A nanobody against a bacterial DUF429 domain-containing protein

The surface this nanobody covered on the target, a bacterial DUF429 domain-containing protein, was a patch of strands bordered by loops. The strands offered leucine, methionine and tyrosine side chains, while the loops carried many basic residues, a phenylalanine and accessible backbone groups. Every structure and binding effect described here was computed, and none was measured in an experiment.

Target sequence: MKVSENKKILITVKAYPNPNRKRGETVCCAGVDIDNRQLIRLHPVPFRDLAEHQKFRKYDIISVDCFRPSNDSRPESFSIHVPSIRILDHLDSESGTWKKRKEIVSRIPVKSMCQVIRDSSESNLSLGLVKPRDVSFEFLRRKISDPKKREEFYAQTSLLNKTKGVIEEIPLLFYYRFRCDGFEKCMGHKLSIVDWEICQAYRNWRDKYSKEELQEKIREQWLKISDTSKKDVLYFVGNMNRFRNTFLILGVFYPTKT

Starting nanobody: QWQLVESGGGLVQAGGSLRLSCTASGFSIEVYLMGWYRQTAGNEREWVAFIDDNGITDYADSVKGRFTISRDNAKNTVYLQMNSLKPEDTAVYYCAAVDILDEEPSHWGQGTPVTVSS

Backbone model:
């Protein structure tokens, strides 16, 4: 209902797709609103149904018309006008130094996870950029539904799910544990990792490794990504709309230290 | 079979207390966000309380300070302690399991009726 504004966004987050019976599959995307120097959430994004020239990647710079959603009061949240999505540029990793990515991401204040939680309670803040220390990785198995029954259930009420199939459930939940950098009294945090990349790694590697080997390969890789002795690690964190006290790791920023 | 079974409902005087329980069978609640919802006749279910997989809680404004949600993963059970009950709390109370990846309840209990008389 409010005015639409065109925004230039460095995409830093693509969460694993979430099936939705009413709107089809949705993806939470987030990044840096470059001109306003703020974190921004874009939801819903029907990512698998986008035209091919609109299918952006993490670290693309896009332009898109944004407006305030009617069903999400979080200050960083925007709905988008899908036809307006344009991919303007892509910032590569520059052999792991991420120099151009750092130039944009550094415009965002880094906070402790403890501070993000306080800000959420006091001002309804829902996105943060945090620096971890003492990182460890955990996973738990979860029971998933029968793939055929899951497809039938969601396909009955959504054209997207009917035509493309519902995205595969991953039978693991992944977590980082960490403490806030520079705050000795931090009791530690355990946040679920919902980044598309860790789920995709499971899907790509399950045919290459045994069950136990697969889990250890994912652990090794995600600990390497978060190795703060070798990387300038930051986490993009965000809460759930219905459960504002629950924060998730939406993405990992991990340029190699120079 | 995935199942959630609520118990502990009943008739209580205004100002009284009840403790609801919800026990899961066929799956572990450890990896789920657990919630309580309630429904009055002719209305949609409304969210009451939530507890995530780390034990972090939240409450609807109408029950904050009066209701306490807790979980015991070893017993595969979630609880709702309801104190200072009001006639407006009269409803059928439902337990739900929410997959952290989906943000919507994926499994519901059958419900337990609570009636608060004035």
């Amino acid at each position: 209902m409010k005015v639409s504004e065109n925004k230039k966004i460095l995409i830093t987050v693509k969460a694993y797709p979430n099936p939705n019976r009413k709107r089809g599959e949705t993806v939470c995307c987030a990044g840096v609103d470059i001109d306003n120097r703020q974190l921004i959430r874009l939801h819903p994004v029907p990512f698998r149904d986008l035209a091919e020239h609109q299918k952006f990647r993490k670290y693309d710079i896009i332009s898109v018309d944004c407006f305030r959603p009617s069903n999400d009061s979080r200050p960083e949240s925007f709905s988008i006008h899908v036809p307006s999505i344009r991919i303007l540029d892509h910032l590569d990793s520059e052999s792991g130094t991420w120099k151009k990515r750092k130039e944009i991401v550094s415009r965002i204040p880094v906070k402790s996870m403890c501070q993000v939680i306080r800000d959420s309670s006091e001002s309804n803040l829902s996105l943060g950029l945090v620096k971890p220390r003492d990182v460890s990785f955990e996973f738990l198995r979860r029971k998933i539904s029968d793939p055929k029954k899951r497809e039938e259930f969601y396909a009955q009420t959504s054209l997207l799910n009917k035509t493309k199939g519902v995205i595969e459930e991953i039978p693991l939940l992944f977590y980082y544990r960490f403490r806030c950098d520079g705050f000795e009294k931090c009791m530690g945090h355990k946040l679920s990792i919902v980044d598309w990349e860790i789920c995709q790694a499971y899907r790509n590697w399950r045919d290459k490794y045994s069950k136990e080997e697969l889990q250890e390969k994912i652990r090794e890789q995600w600990l390497k990504i978060s190795d703060t002795s070798k990387k300038d690690v930051l986490y993009f964190v965000g809460n759930m709309n219905r459960f504002r006290n629950t924060f998730l790791i939406l993405g990992v920023f991990y340029p190699t230290k120079t | 079979q995935w199942q959630l079974v609520e118990s502990g409902g009943g008739l209580v005087q205004a100002g009284g207390s009840l403790r609801l329980s919800c026990t899961a069978s066929g799956f572990s609640i450890e990896v789920y966000l657990m919630g309580w919802y309630r429904q009055t006749a002719g209305n949609e279910r409304e969210w009451v309380a939530f507890i995530d997989d780390n034990g972090i809680t939240d409450y609807a404004d109408s029950v904050k300070g009066r209701f306490t949600i807790s979980r015991d993963n070893a017993k595969n059970t979630v609880y709702l302690q309801m104190n200072s009950l009001k006639p407006e709390d009269t409803a059928v109370y439902y337990c739900a399991a929410v997959d952290i990846l989906d943000e919507e309840p994926s499994h519901w209990g059958q419900g337990t009726p609570v009636t608060v008389s004035s």

Numbering ran sequentially along each chain. At the start, the binder's CDR1 lay against target L140 and L173, CDR2 stretched from target Y175 and K190 to the loop around F243, and CDR3 reached target N18, R142 and M240. Each step began from the best design so far, the parent sequence.

The first step, E103I in CDR3, sharply reduced predicted binding. The glutamate had rested against target M240, and with isoleucine the binder could not be placed reliably. A branched hydrocarbon may have been a poor match for the polar loop following that methionine.

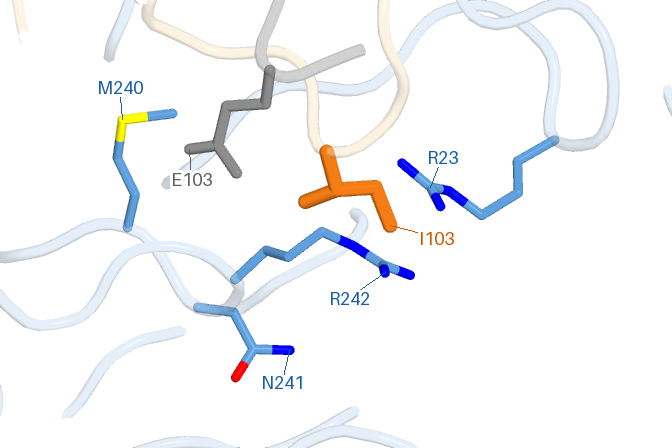
E103I near target R23, M240, N241 and R242, with the old side chain gray, the new one orange and target residues blue. Here and below, any dashes link polar atoms that lie close in one sampled model; the text goes by what most predictions agree on, which may be fewer bonds.

The paired CDR3 swaps I100H and L101N left predicted binding about unchanged and were not kept. Binder I100 had packed against target L173, M240 and L248, whereas histidine only grazed the strands. Binder N101 traded target L173 for V194 and a main-chain hydrogen bond to N18, so losses and gains may have cancelled.

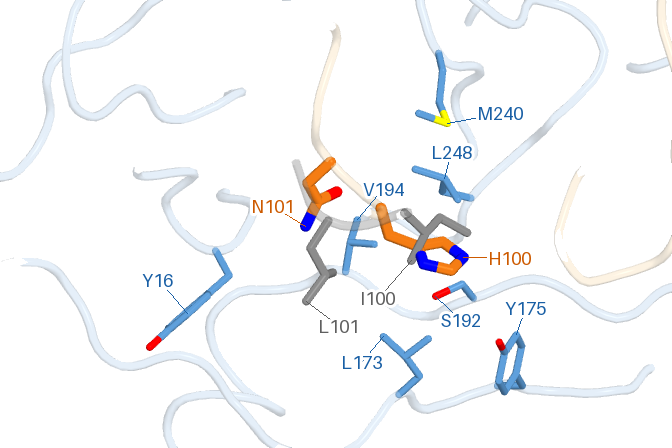
I100H and L101N among target Y16, L173, Y175, V194, M240 and L248.

With D53M in CDR2, the design ranked about level, and the parent sequence stayed. The aspartate's hydrogen bond to target Y175 gave way to a glancing contact with S192. A new salt bridge from binder E30 to target K190 possibly compensated.

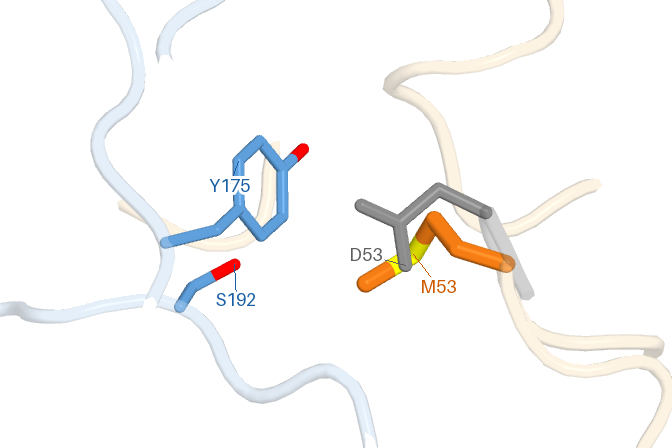
D53M beside target Y175 and S192.

Next came V31W in CDR1 with D58N in CDR2, and computed binding went up greatly. Valine had touched target L140 and L173; the larger tryptophan kept L140, extended along R142 and K143, and hydrogen-bonded to the R141 backbone. At binder position 58, aspartate had simply leaned on target N245. Asparagine added packing against F243 and hydrogen bonds to T246 and the backbone of R244 and N245, plausibly because an amide can donate hydrogen bonds where a carboxylate cannot. Neither swap was tried alone, so the credit belonged to the pair, and both entered the parent sequence.

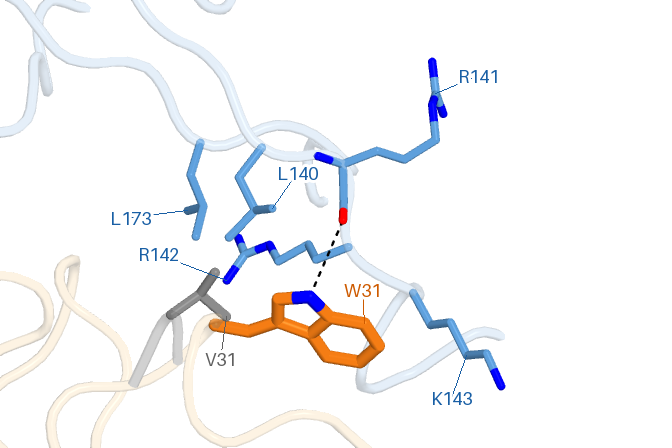
V31W with target L140, R141, R142, K143 and L173.

Combining Y32L in CDR1 with E103Y gave a design that badly underperformed in silico. Binder Y32 had only brushed target S145, but E103 by now lay along target M240 to R242, hydrogen-bonding to the backbone of N241 and R242. No dependable pose emerged for the variant. Losing that network was a plausible cause, though the swap at 32 could also have contributed.

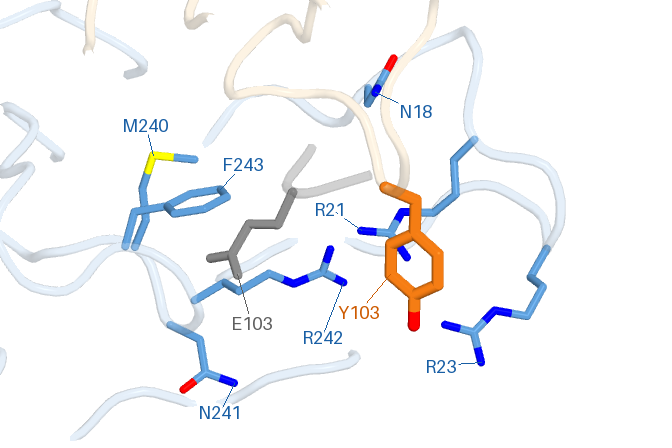
E103Y laid onto the earlier design's pose, near target R21, R23 and M240 to F243.

L101K in CDR3 ranked lower than the parent sequence. Leucine had packed against target N18 and V194. Lysine made a main-chain hydrogen bond to N18 but brought its positive charge close to target R142, a likely repulsion. Binder framework residues W2 and W47 also lost their respective contacts with target S145 and F243.

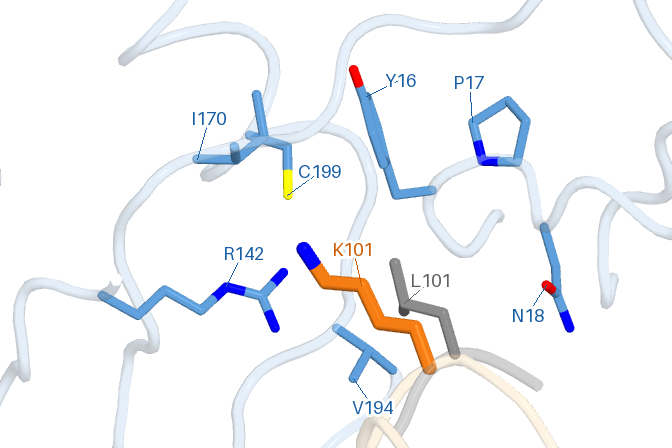
L101K amid target Y16, N18, R142 and V194.

Computed binding fell steeply with D53R. The aspartate had both packed against target Y175 and hydrogen-bonded to it, and the arginine variant found no convincing placement. A long cation probably fitted poorly at this spot on the strands.

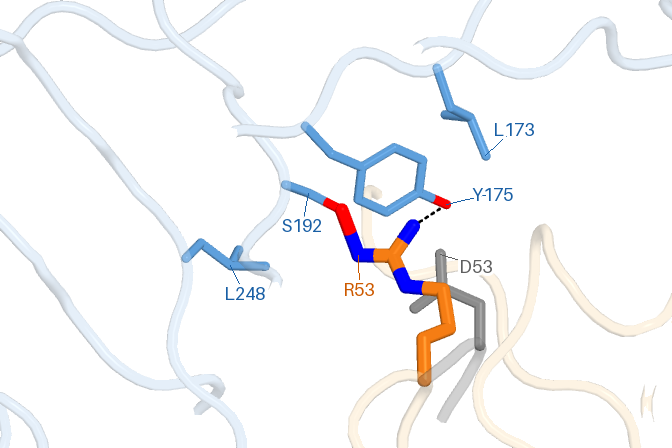
D53R with target L173, Y175, S192 and L248.

The neighbouring swap, N54H, also greatly reduced predicted binding. Asparagine had lain against target K190 and hydrogen-bonded to its backbone. The histidine variant's pose was too uncertain to read, but a ring may have been too bulky for so close an approach.

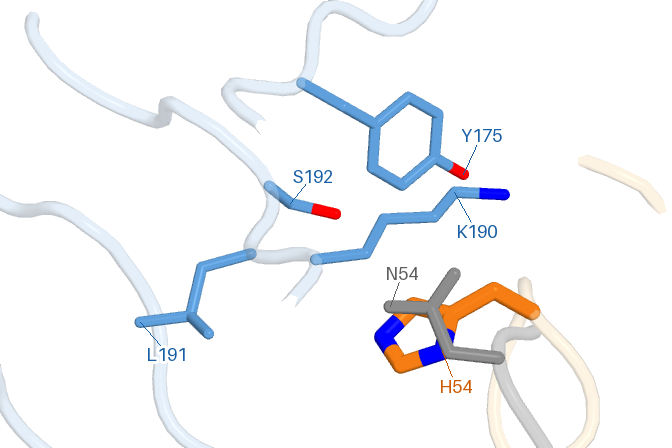
N54H beside target Y175, K190, L191 and S192.

L33N in CDR1 improved predicted binding and was carried forward. Leucine had packed against target M240, which asparagine scarcely reached, so the local contact did not explain the gain. The benefit may have been indirect: binder N54, I100 and E103 picked up packing against target Y175, L173 and F243, respectively, although binder I100 left target L248 and binder D102 lost a salt bridge to target R21.

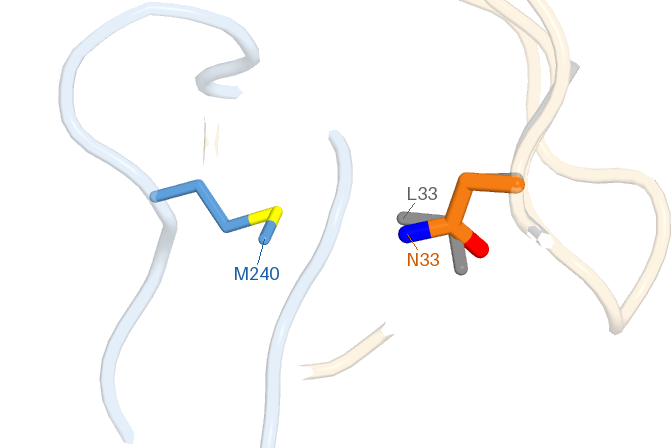
L33N next to target M240.

On this new parent sequence, D53F ranked far lower. Phenylalanine gave up the hydrogen bond and packing with target Y175 and merely skimmed K190 and S192. CDR1 loosened as well, with binder E30 coming off target L140 and binder W31 off target R142 and K143.

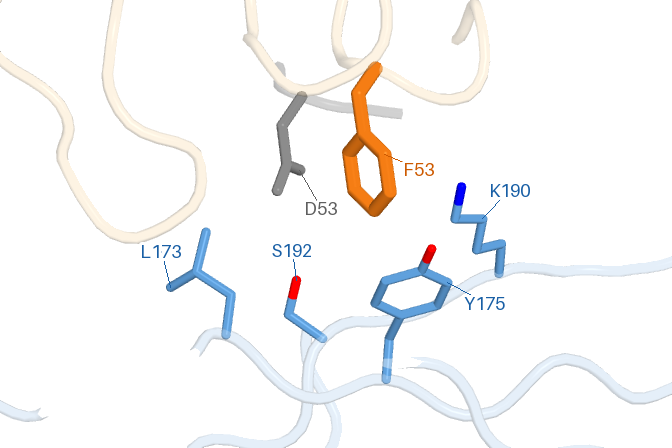
D53F among target L173, Y175, K190 and S192.

L101K was then tried with N33 in place, and it outperformed the parent sequence in silico and was retained. Of leucine's contacts with target N18 and V194, lysine kept only V194, which hardly explained an improvement. This time, however, its charge did not sit close to target R142, suggesting that the changed background let it avoid the earlier repulsion.

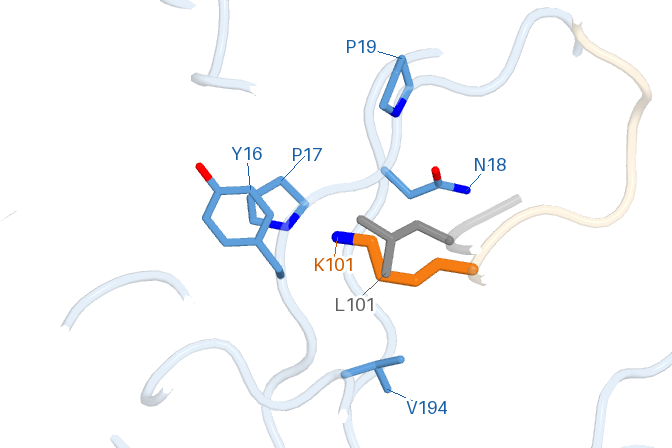
L101K with target Y16, P17, N18, P19 and V194.

Y32T sent computed binding far down. Although tyrosine had made only a marginal contact with target S145, threonine held no stable contact and the whole binder shifted. Binder W31 lost its hydrogen bond to target R141, and binder E30 and W2 lost their packing. The aromatic ring may therefore have been supporting the shape of CDR1.

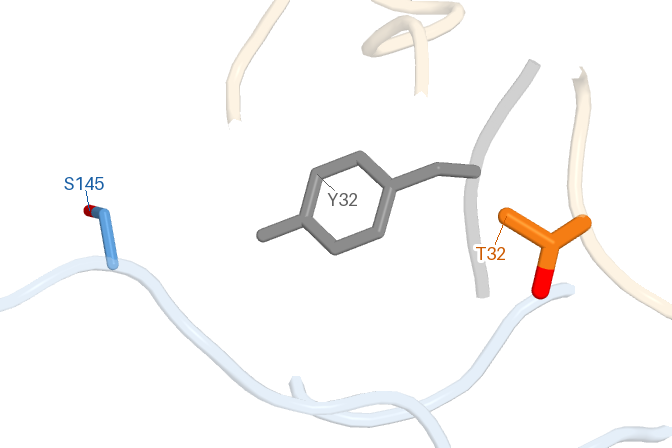
Y32T near target S145.

Predicted binding was essentially unchanged by N54S, which was not adopted. Serine preserved the packing and backbone hydrogen bond with target K190, though not the contact with Y175. A small polar side chain seemed sufficient here.

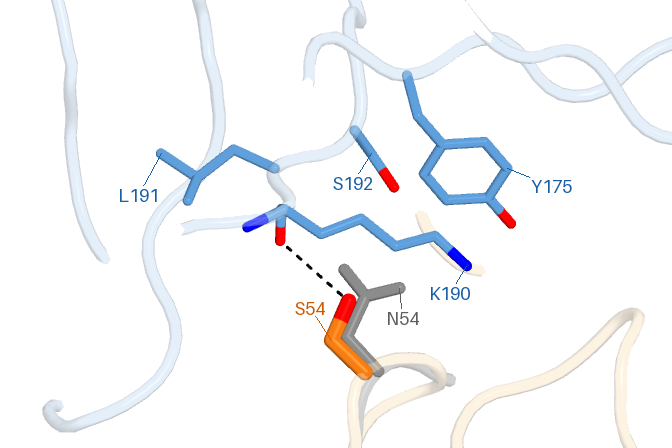
N54S beside target Y175, K190, L191 and S192.

Together, W31Y and the CDR3 swap D102M underperformed in silico. Tyrosine touched target L140, R142 and L173 but lacked tryptophan's contact with K143 and hydrogen bond to R141. Methionine replaced the aspartate's hydrogen bond to target N18 with packing against N18 and P19. Either lost bond could have mattered, and the step did not separate them.

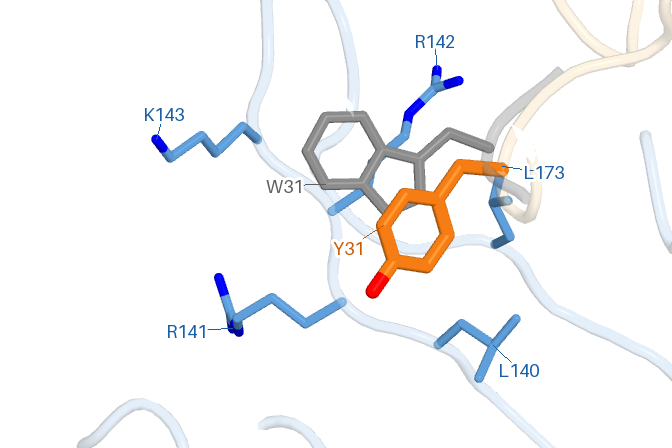
W31Y with target L140, R141, R142, K143 and L173.

The best design thus carried V31W, L33N, D58N and L101K. It ranked far higher than the start in predicted binding, with a confidently modelled interface.

Final nanobody: QWQLVESGGGLVQAGGSLRLSCTASGFSIEWYNMGWYRQTAGNEREWVAFIDDNGITNYADSVKGRFTISRDNAKNTVYLQMNSLKPEDTAVYYCAAVDIKDEEPSHWGQGTPVTVSS

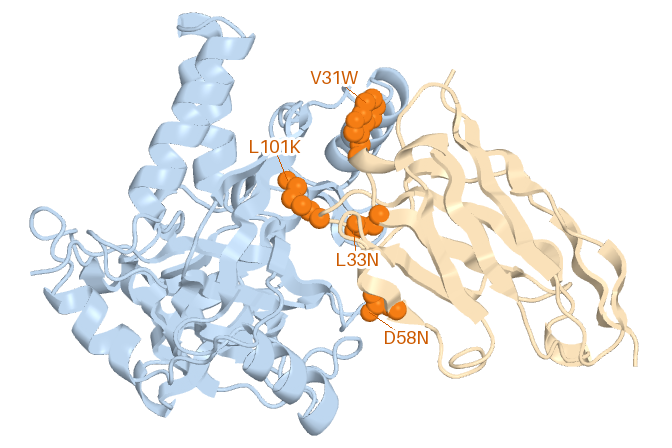
The final complex, with the target pale blue, the binder pale orange and the side chains changed from the start as orange spheres.

Overall, the predictions favored a binder that combined packing with hydrogen bonds to the target's backbone. Binder W31 along target L140 to K143 and binder N58 along target F243 to T246 were favored as a pair, alongside glutamate at 103 against target M240 to F243. In CDR2, the predictions accepted a small polar residue at 54, facing target K190, and aspartate at 53, facing target Y175, where methionine was also tolerated. They preferred tyrosine at 32 and asparagine at 33, with lysine at 101 helping only once N33 was present. The things to avoid were arginine or phenylalanine at 53, histidine at 54, threonine at 32, isoleucine and possibly tyrosine at 103, and probably any positive charge crowding target R142.